Substitutions in a minibinder against an actinomycete S33 domain protein

The target was a serine aminopeptidase S33 domain-containing protein from Actinomycetota.

Target sequence: MRLVAPDPPQLGTLDGLSYALFSPASGPPRAGVIVLHGAGSAKESHFDFARELRANGLASVCFDQRGHGESEGDLGEGALEDVATIRSLLPEGPVGLRGSSMGGWLALAAASRVRANAVVAICPATSAGLLRGLRLRAFEFRADRPGLDRLLASHDLEVAARELGERLLLLHADGDETVPVEHSRALHAVAPGSRLIVTPGGHHRSVQHDPELQAFAARWLVKALLA

Starting binder sequence: MDAYFNDRAGRKEDKLRREITRAADQFAANLPKATEADIRAFQRWARDFFRKNPDFAREAARDKEALDRILEAALRGNRDVSFDRIRF

A model of the two together, with the target as the first chain:
């Protein structure tokens, strides 16, 4: 009996950040994507999308943000530097960011720092919404609150969206009662070259795990990164 | 009055998804060395996991079925399978 090993991710730690690196089996990847989880989540929630990316020939890395999963430290002012650190695990060349909820906030906020060629933001949270959630103790993660508060207050996602323009894909469920769809509509309004897909009904997590939307986002990223 | 980030059910689903994903990936990584007893033990564990979490089992029904098929095939001696099709 012969075992055909599944192609598991390469697990590791970089600067205290626990990561999973997904590499295509069929030759060197031409581009890569950093996959960003939401508040209180961890890298494993996004292995489904990372596998979709790998099936499309893209490398990707899912990592645990500080205060989450197996990573060291508390989420704070250094969160965008952590995205830049993780970037080094991907091949030189074009890079994308894909994040949901708080991870969507991070994808937009970090885009300039890592010179992202494409961003997929799924039900991206606002600074105000995240600050409110922290005040209401709605999240389960370790935070350096003064540093995280400063980070959230110091970044304007509308500026990021405007700069990205057509390099931005926004996905949001109309029925999302956690992050109102109006936030994505507002980002799209200031970035008319961006693409906004609003699905009817659904909930906060329905888009990020929808196989058809995952396939669409992966193909969009292939086009944006390898065009 | 303000439901922003009031997502208790979604957070539970997320924790369950992470748990089954870690377990399946760890099992998949060890599959080349897995004995028949190891496969049966994981199959029992997975069955109990879904039985104890019926709402998640309904949400992940296709992936649960795919996992069941892979484990049954492995028990029959066919280990030429890929876990990439399982997307919890």
């Amino acid at each position: 009996m012969r075992l055909v090993a599944p192609d598991p991710p390469q697990l590791g730690t970089l600067d205290g950040l626990s990561y999973a690196l997904f590499s295509p089996a069929s030759g060197p990847p031409r581009a890569g994507v950093i996959v960003l989880h939401g508040a209180g989540s961890a890298k494993e929630s996004h292995f489904d999308f990372a596998r979709e990316l790998r099936a499309n020939g893209l490398a990707s890395v899912c990592f645990d943000q500080r205060g989450h999963g197996e990573s060291e430290g508390d989420l704070g002012e250094g969160a965008l530097e952590d995205v830049a650190t993780i970037r080094s695990l991907l091949p030189e060349g074009p890079v994308g960011l894909r994040g949901s909820s708080m991870g969507g906030w991070l994808a937009l906020a970090a885009a300039s720092r890592v010179r992202a060629n494409a961003v997929v933001a799924i039900c991206p949270a606002t600074s105000a919404g995240l600050l409110r959630g922290l005040r209401l103790r709605a999240f389960e993660f370790r935070a350096d609150r003064p540093g995280l508060d400063r980070l959230l207050a110091s970044h304007d996602l509308e500026v990021a969206a405007r700069e990205l323009g057509e390099r931005l894909l926004l996905l949001h469920a109309d029925g999302d009662e956690t992050v109102p769809v109006e936030h994505s509509r507002a980002l799209h309004a200031v970035a008319p070259g961006s693409r906004l897909i609003v699905t009817p009904g659904g909930h906060h997590r329905s888009v990020q795990h929808d196989p058809e939307l995952q396939a669409f986002a992966a193909r969009w990223l292939v086009k944006a990164l390898l065009a | 009055m303000d439901a922003y980030f009031n997502d208790r059910a979604g957070r539970k689903e997320d924790k369950l998804r992470r748990e089954i994903t870690r377990a399946a990936d760890q099992f998949a990584a060890n599959l080349p060395k897995a004995t028949e007893a190891d496969i049966r033990a994981f199959q029992r564990w997975a069955r109990d996991f879904f039985r104890k979490n019926p709402d998640f089992a309904r949400e992940a029904a296709r992936d649960k079925e795919a996992l069941d098929r892979i484990l049954e095939a492995a028990l029959r001696g066919n280990r030429d399978v890929s876990f990439d099709r399982i997307r919890f």

All structures were modeled, and the effects on binding are estimates that have not been tested by experiment.

The first mutant changed the binder's tyrosine 4 to glutamate and lysine 15 to histidine, and was predicted to stick less tightly than the starting design. Tyr4 had hydrogen-bonded to target Thr126 and rested against Gly129, Thr178 and Val179, while Lys15 had formed a salt bridge with target Glu140. Neither replacement made a lasting contact, so either loss could have mattered. The starting design remained the running best.

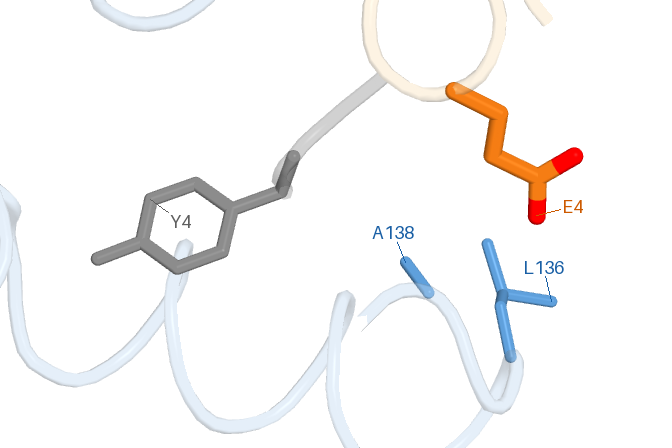
Tyrosine 4 (gray, overlaid on the new pose) to glutamate (orange), with target Leu136 and Ala138 (blue). Each close-up shows one of several predicted models, with close polar atoms joined by dashes; the text counts only contacts that most of the models share.

As a result of arginine 17 to glutamine, valine 81 to methionine and aspartate 84 to tyrosine, predicted affinity decreased. Gln17 still touched target His209 but lacked the old hydrogen bond. The uncharged Tyr84 gave up salt bridges to target Arg51 and Arg54, and new packing against target Pro6 and Asp7 apparently did not compensate.

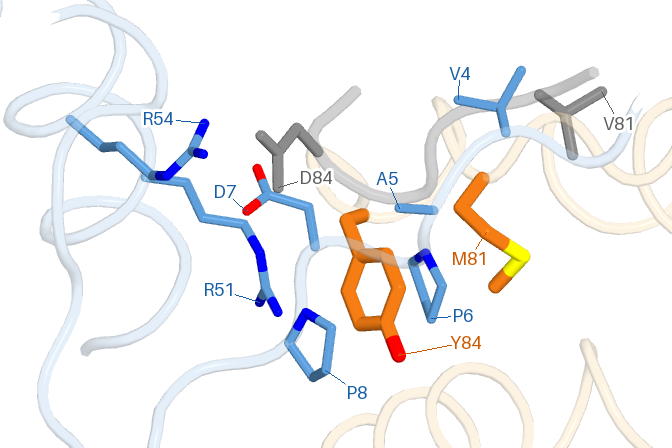
Aspartate 84 to tyrosine and valine 81 to methionine, with target Pro6, Asp7, Arg51 and Arg54.

Modeling suggested that, upon changing arginine 17 to proline and alanine 74 to valine, the binder lost much of its affinity. It could no longer be placed reliably on the target. Proline lacks the backbone hydrogen a helix needs and may have disrupted the first helix opposite target His209, although its effect was not separated from that of Val74.

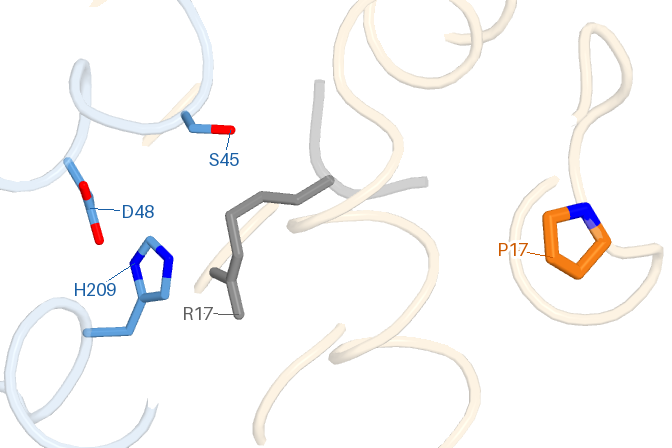
Arginine 17 to proline, overlaid on the earlier pose, with target Ser45, Asp48 and His209.

Carrying aspartate 7 to glutamine, phenylalanine 83 to isoleucine and phenylalanine 88 to leucine, the next mutant was impaired in predicted binding. The two loop replacements made much the same contacts as before. Gln7 lay against target Thr178 but lost the aspartate's salt bridge to target Arg205, the likelier cost.

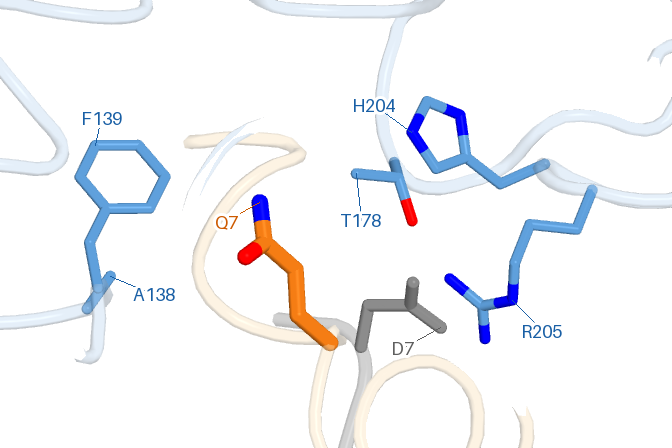
Aspartate 7 to glutamine, with target Thr178 and Arg205.

Swapping asparagine 6 to threonine and aspartate 14 to histidine was expected to leave a far weaker binder, and no dependable binding arrangement emerged. Asn6 had only grazed the target, whereas Asp14 had hydrogen-bonded to target Ser41 and Ser45 and paired with Arg205. A bulkier, largely neutral ring probably suited that polar site poorly.

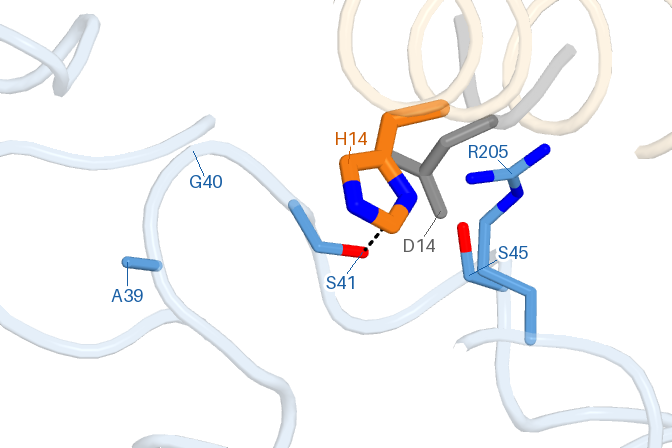
Aspartate 14 to histidine, with target Ser41, Ser45 and Arg205.

Changing alanine 60 to leucine and aspartate 63 to glutamine made the modeled binder stick more tightly. Both positions lay in the third helix and had no persistent target contact before or after. Binder Arg87 gained a hydrogen bond to the backbone of target Arg51 while binder Asp14 lost its salt bridge, so the contacts offered no clear explanation. This mutant became the running best.

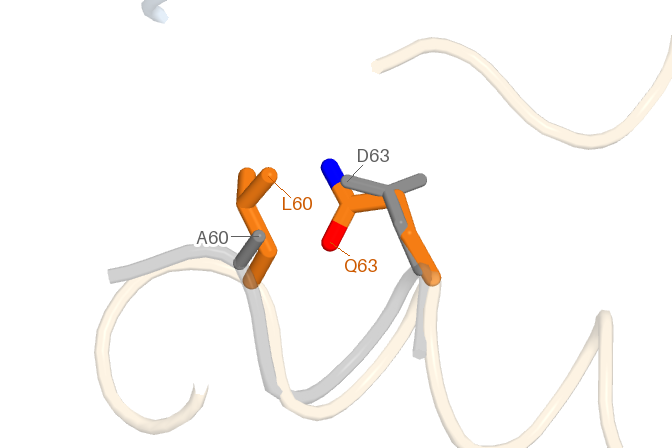
Alanine 60 to leucine and aspartate 63 to glutamine, with no target residue nearby.

With phenylalanine 5 to serine and arginine 11 to glutamine, computed affinity increased. Ser5 gave up the ring's packing against target Gly133 and Ala138, and position 11 remained at the margin of the interface. Binder Asp7 gained contact with target Thr178, perhaps because smaller neighbors let the helix settle differently. Both substitutions were carried forward.

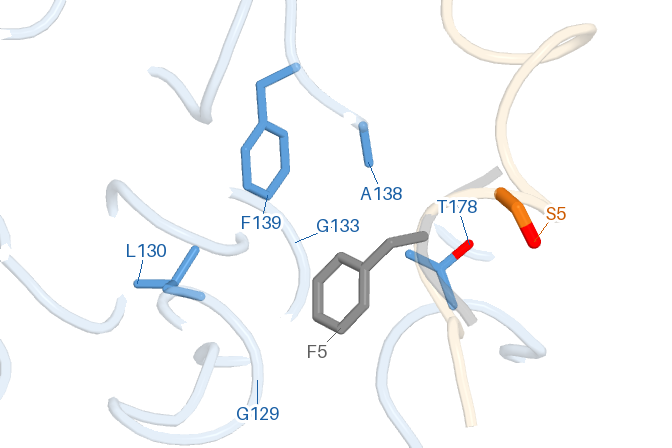
Phenylalanine 5 to serine, with target Gly133, Ala138 and Thr178.

Upon changing arginine 8 to proline, glutamate 19 to lysine and alanine 24 to arginine, the binder retained about the same predicted affinity. Positions 8 and 19 did not engage the target in either form, and Arg24 approached the like-charged target Arg51 without finding an acidic partner. None of these substitutions was kept from this mutant.

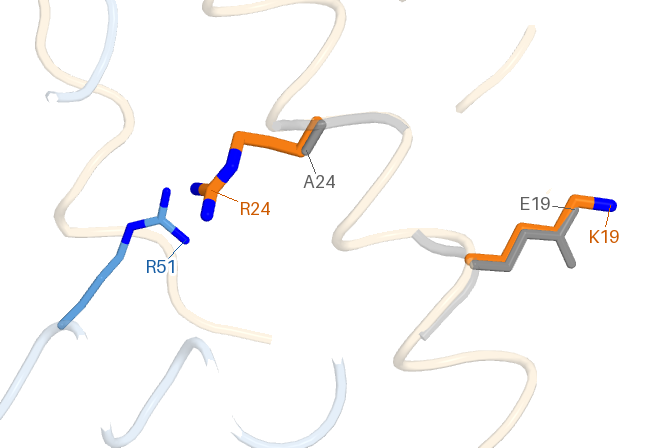
Alanine 24 to arginine and glutamate 19 to lysine, with target Arg51.

Carrying alanine 24 to arginine, aspartate 68 to glutamate and isoleucine 70 to alanine, the binder was improved in predicted binding over the running best. Arg24, still near target Arg51, now formed a salt bridge with target Asp7. That pairing may have helped, but the same arginine had appeared in the preceding mutant without a gain, and the two third-helix substitutions could have acted indirectly. All three joined the running best.

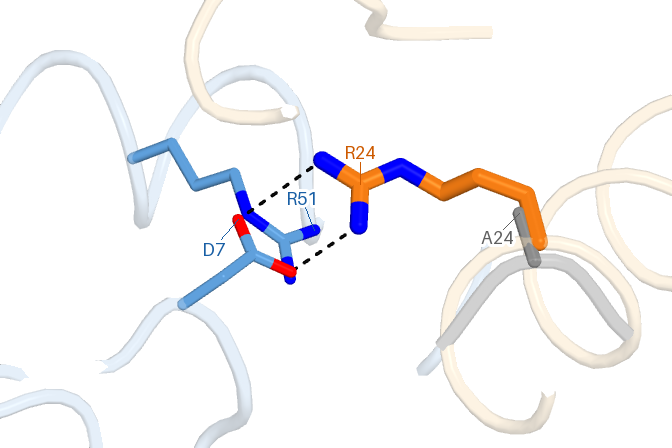
Alanine 24 to arginine, with target Asp7 and Arg51.

Exchanging tyrosine 4 to threonine and phenylalanine 83 to arginine left a much weaker binder in the model. Tyr4 had covered a largely nonpolar patch of target Gly129, Leu130, Phe139, Thr178 and Val179. The short threonine merely brushed this region, and the binder shifted. Position 83 made little contact either way, which pointed to the missing tyrosine as the main cause.

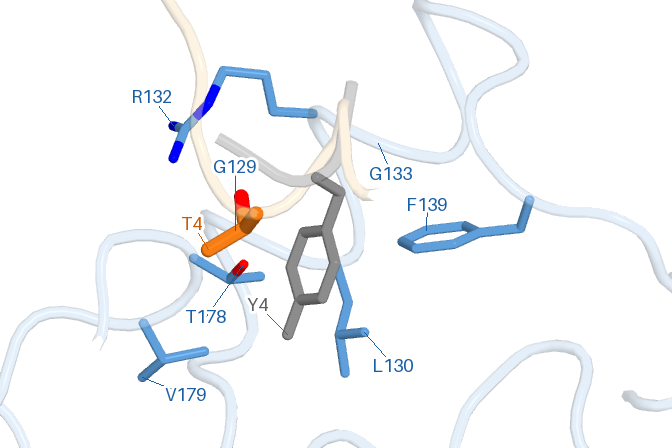
Tyrosine 4 to threonine, with target Gly129, Leu130, Phe139, Thr178 and Val179.

Changing aspartate 2 to valine and arginine 18 to tyrosine was predicted to make the binder hold far less tightly. Valine could not reproduce the hydrogen bonds from Asp2 to target Thr126 and the Gly129 backbone. Arg18 had bonded to the backbone of target Gly40 and lain along Ser41, Ala42, Glu44 and Ser45. Of these, Tyr18 reached only Glu44 in the displaced binder.

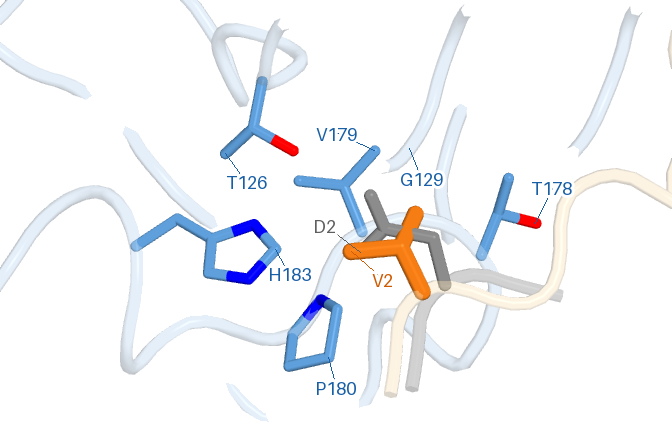
Aspartate 2 to valine, with target Thr126 and Gly129.

As a result of arginine 24 to leucine and arginine 87 to aspartate, modeled affinity fell. Leu24 lost the salt bridge to target Asp7, while the charge reversal at position 87 traded a pairing with target Glu52 for one with Arg51. The binder moved, and the new pair seemingly did not repay the losses.

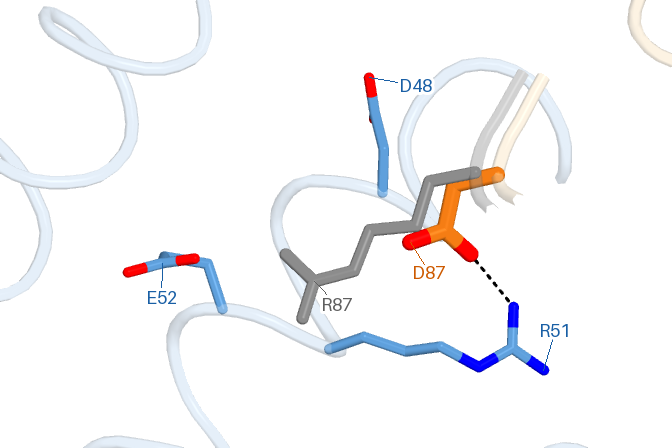
Arginine 87 to aspartate, with target Asp48, Arg51 and Glu52.

Modeling indicated that, with aspartate 2 to phenylalanine and arginine 18 to lysine, the binder lost a great deal of affinity. Its position shifted, and Phe2 leaned on target Thr178 and Pro180 without the aspartate's hydrogen bonds. Lys18 kept the positive charge but missed target Gly40, Ser41 and Ser45, suggesting that arginine's broad guanidinium group supplied more than charge.

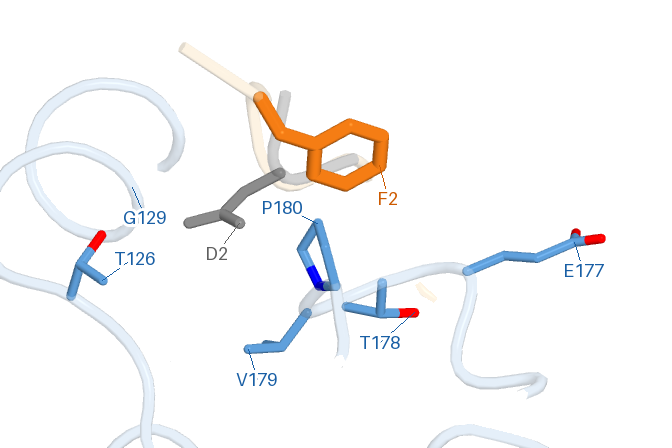
Aspartate 2 to phenylalanine, with target Thr126, Gly129, Thr178 and Pro180.

Bearing glutamine 11 to tyrosine, arginine 17 to serine and phenylalanine 83 to arginine, the binder was severely impaired in predicted binding. Gln11 had hydrogen-bonded to the backbone of target Ala138, and Arg17 had rested on target His209. Crowding by tyrosine or the short reach of serine might have been responsible, but the mutant's placement was too uncertain to tell.

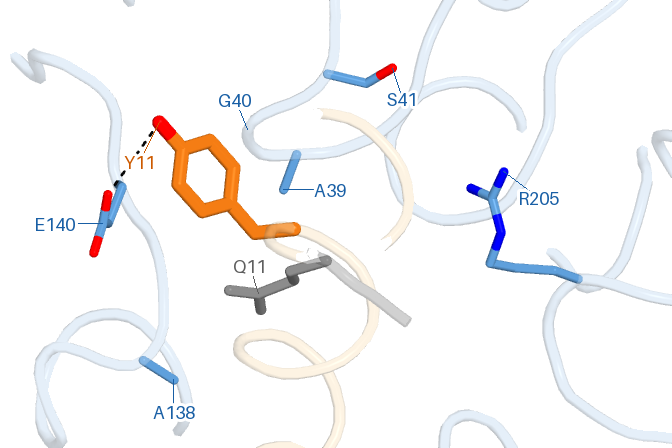
Glutamine 11 to tyrosine, with target Ala138, Glu140 and Arg205.

Swapping aspartate 7 to leucine and aspartate 14 to glutamate was expected to give a far weaker binder. Leu7 touched target Ala138, Phe139 and Thr178 but could not pair with Arg205. The longer Glu14 kept the bonds to target Ser41 and Ser45 and added Gln208 and His209. However, the binder shifted and its Tyr4 lost much of its packing, so the added hydrogen bonds may have come at the expense of overall fit.

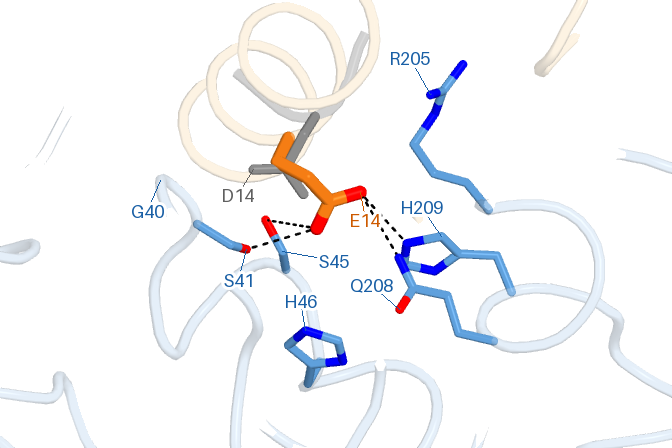
Aspartate 14 to glutamate, with target Ser41, Ser45, Gln208 and His209.

Changing aspartate 2 to glutamate and lysine 15 to glutamate made the modeled binder stick much less tightly. In the altered complex, Glu2 paired with target Arg132 instead of bonding to Thr126 and Gly129. Glu15 lost the lysine's salt bridge to target Glu140, which an acid would tend to repel.

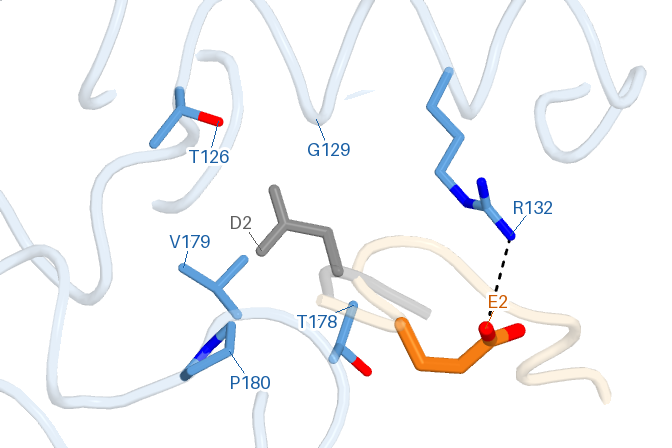
Aspartate 2 to glutamate, with target Thr126, Gly129 and Arg132.

Following tyrosine 4 to lysine, aspartate 25 to glutamate and arginine 85 to tyrosine, computed affinity dropped sharply. Lys4 left the tyrosine's patch, Tyr85 lost the arginine's salt bridge to target Glu52, and the binder moved. Glu25 preserved the pairing with target Arg51, making the other two substitutions the more plausible causes.

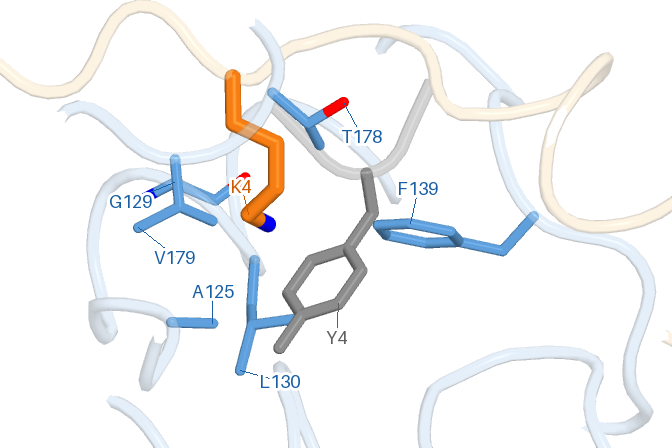
Tyrosine 4 to lysine, with the old binder overlaid on the new pose beside target Leu130, Phe139 and Val179.

Modeling suggested that, upon changing aspartate 7 to glycine, arginine 24 to glutamine and aspartate 25 to glutamate, the binder lost much of its affinity. Glu25 again paired with target Arg51, but the salt bridges to target Arg205 and target Asp7 disappeared as the binder repositioned. The flexible glycine may also have loosened the first helix.

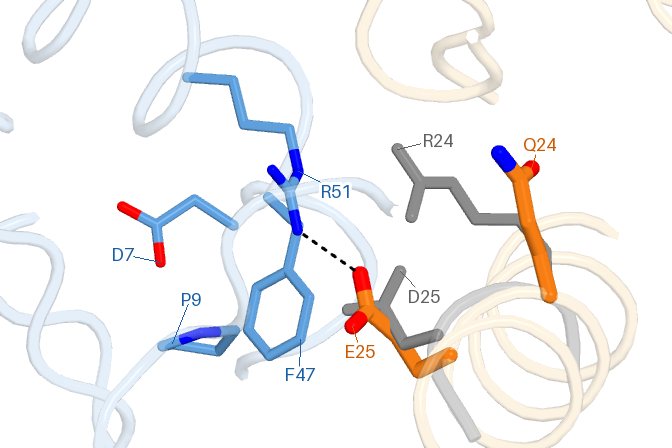
Aspartate 25 to glutamate and arginine 24 to glutamine, with target Asp7, Phe47 and Arg51.

The best design overall was the ninth mutant, predicted to bind far better than the starting design. It had acquired Ser5, Gln11, Arg24, Leu60, Gln63, Glu68 and Ala70.

Final binder sequence: MDAYSNDRAGQKEDKLRREITRARDQFAANLPKATEADIRAFQRWARDFFRKNPDFARELARQKEALERALEAALRGNRDVSFDRIRF

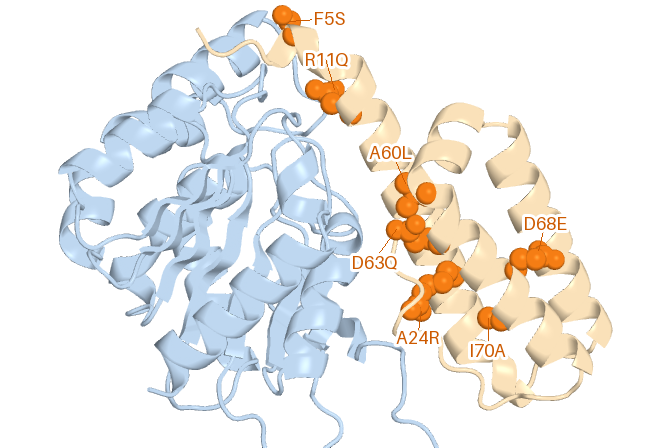
The final complex, with the target pale blue, the binder pale orange and the substituted side chains as orange spheres.

The predictions favored an interface carried by the binder's first helix and the residues just before it. This meant an aromatic Tyr4 on the patch around target Leu130, Phe139 and Val179, and short acids at binder positions 2, 7 and 14, facing target Thr126, Arg205 and the Ser41 and Ser45 pair, respectively. Long basic side chains were preferred at binder positions 15, 17 and 18, with lysine opposite target Glu140 and arginines against target His209 and the stretch from Gly40 to Ser45. Farther along, complementary charges joined binder Arg24, Asp25 and Asp84 to target Asp7, Arg51 and Arg54, and binder Arg85 and Arg87 to target Glu52.

The models disfavored small or charged replacements for binder Tyr4, a proline in the middle of the first helix, lengthening binder Asp2 or Asp14, and removing or reversing paired charges. The predicted gains came from positions at the edge of the interface or away from it. Because every mutant combined substitutions, each of these preferences remains an inference.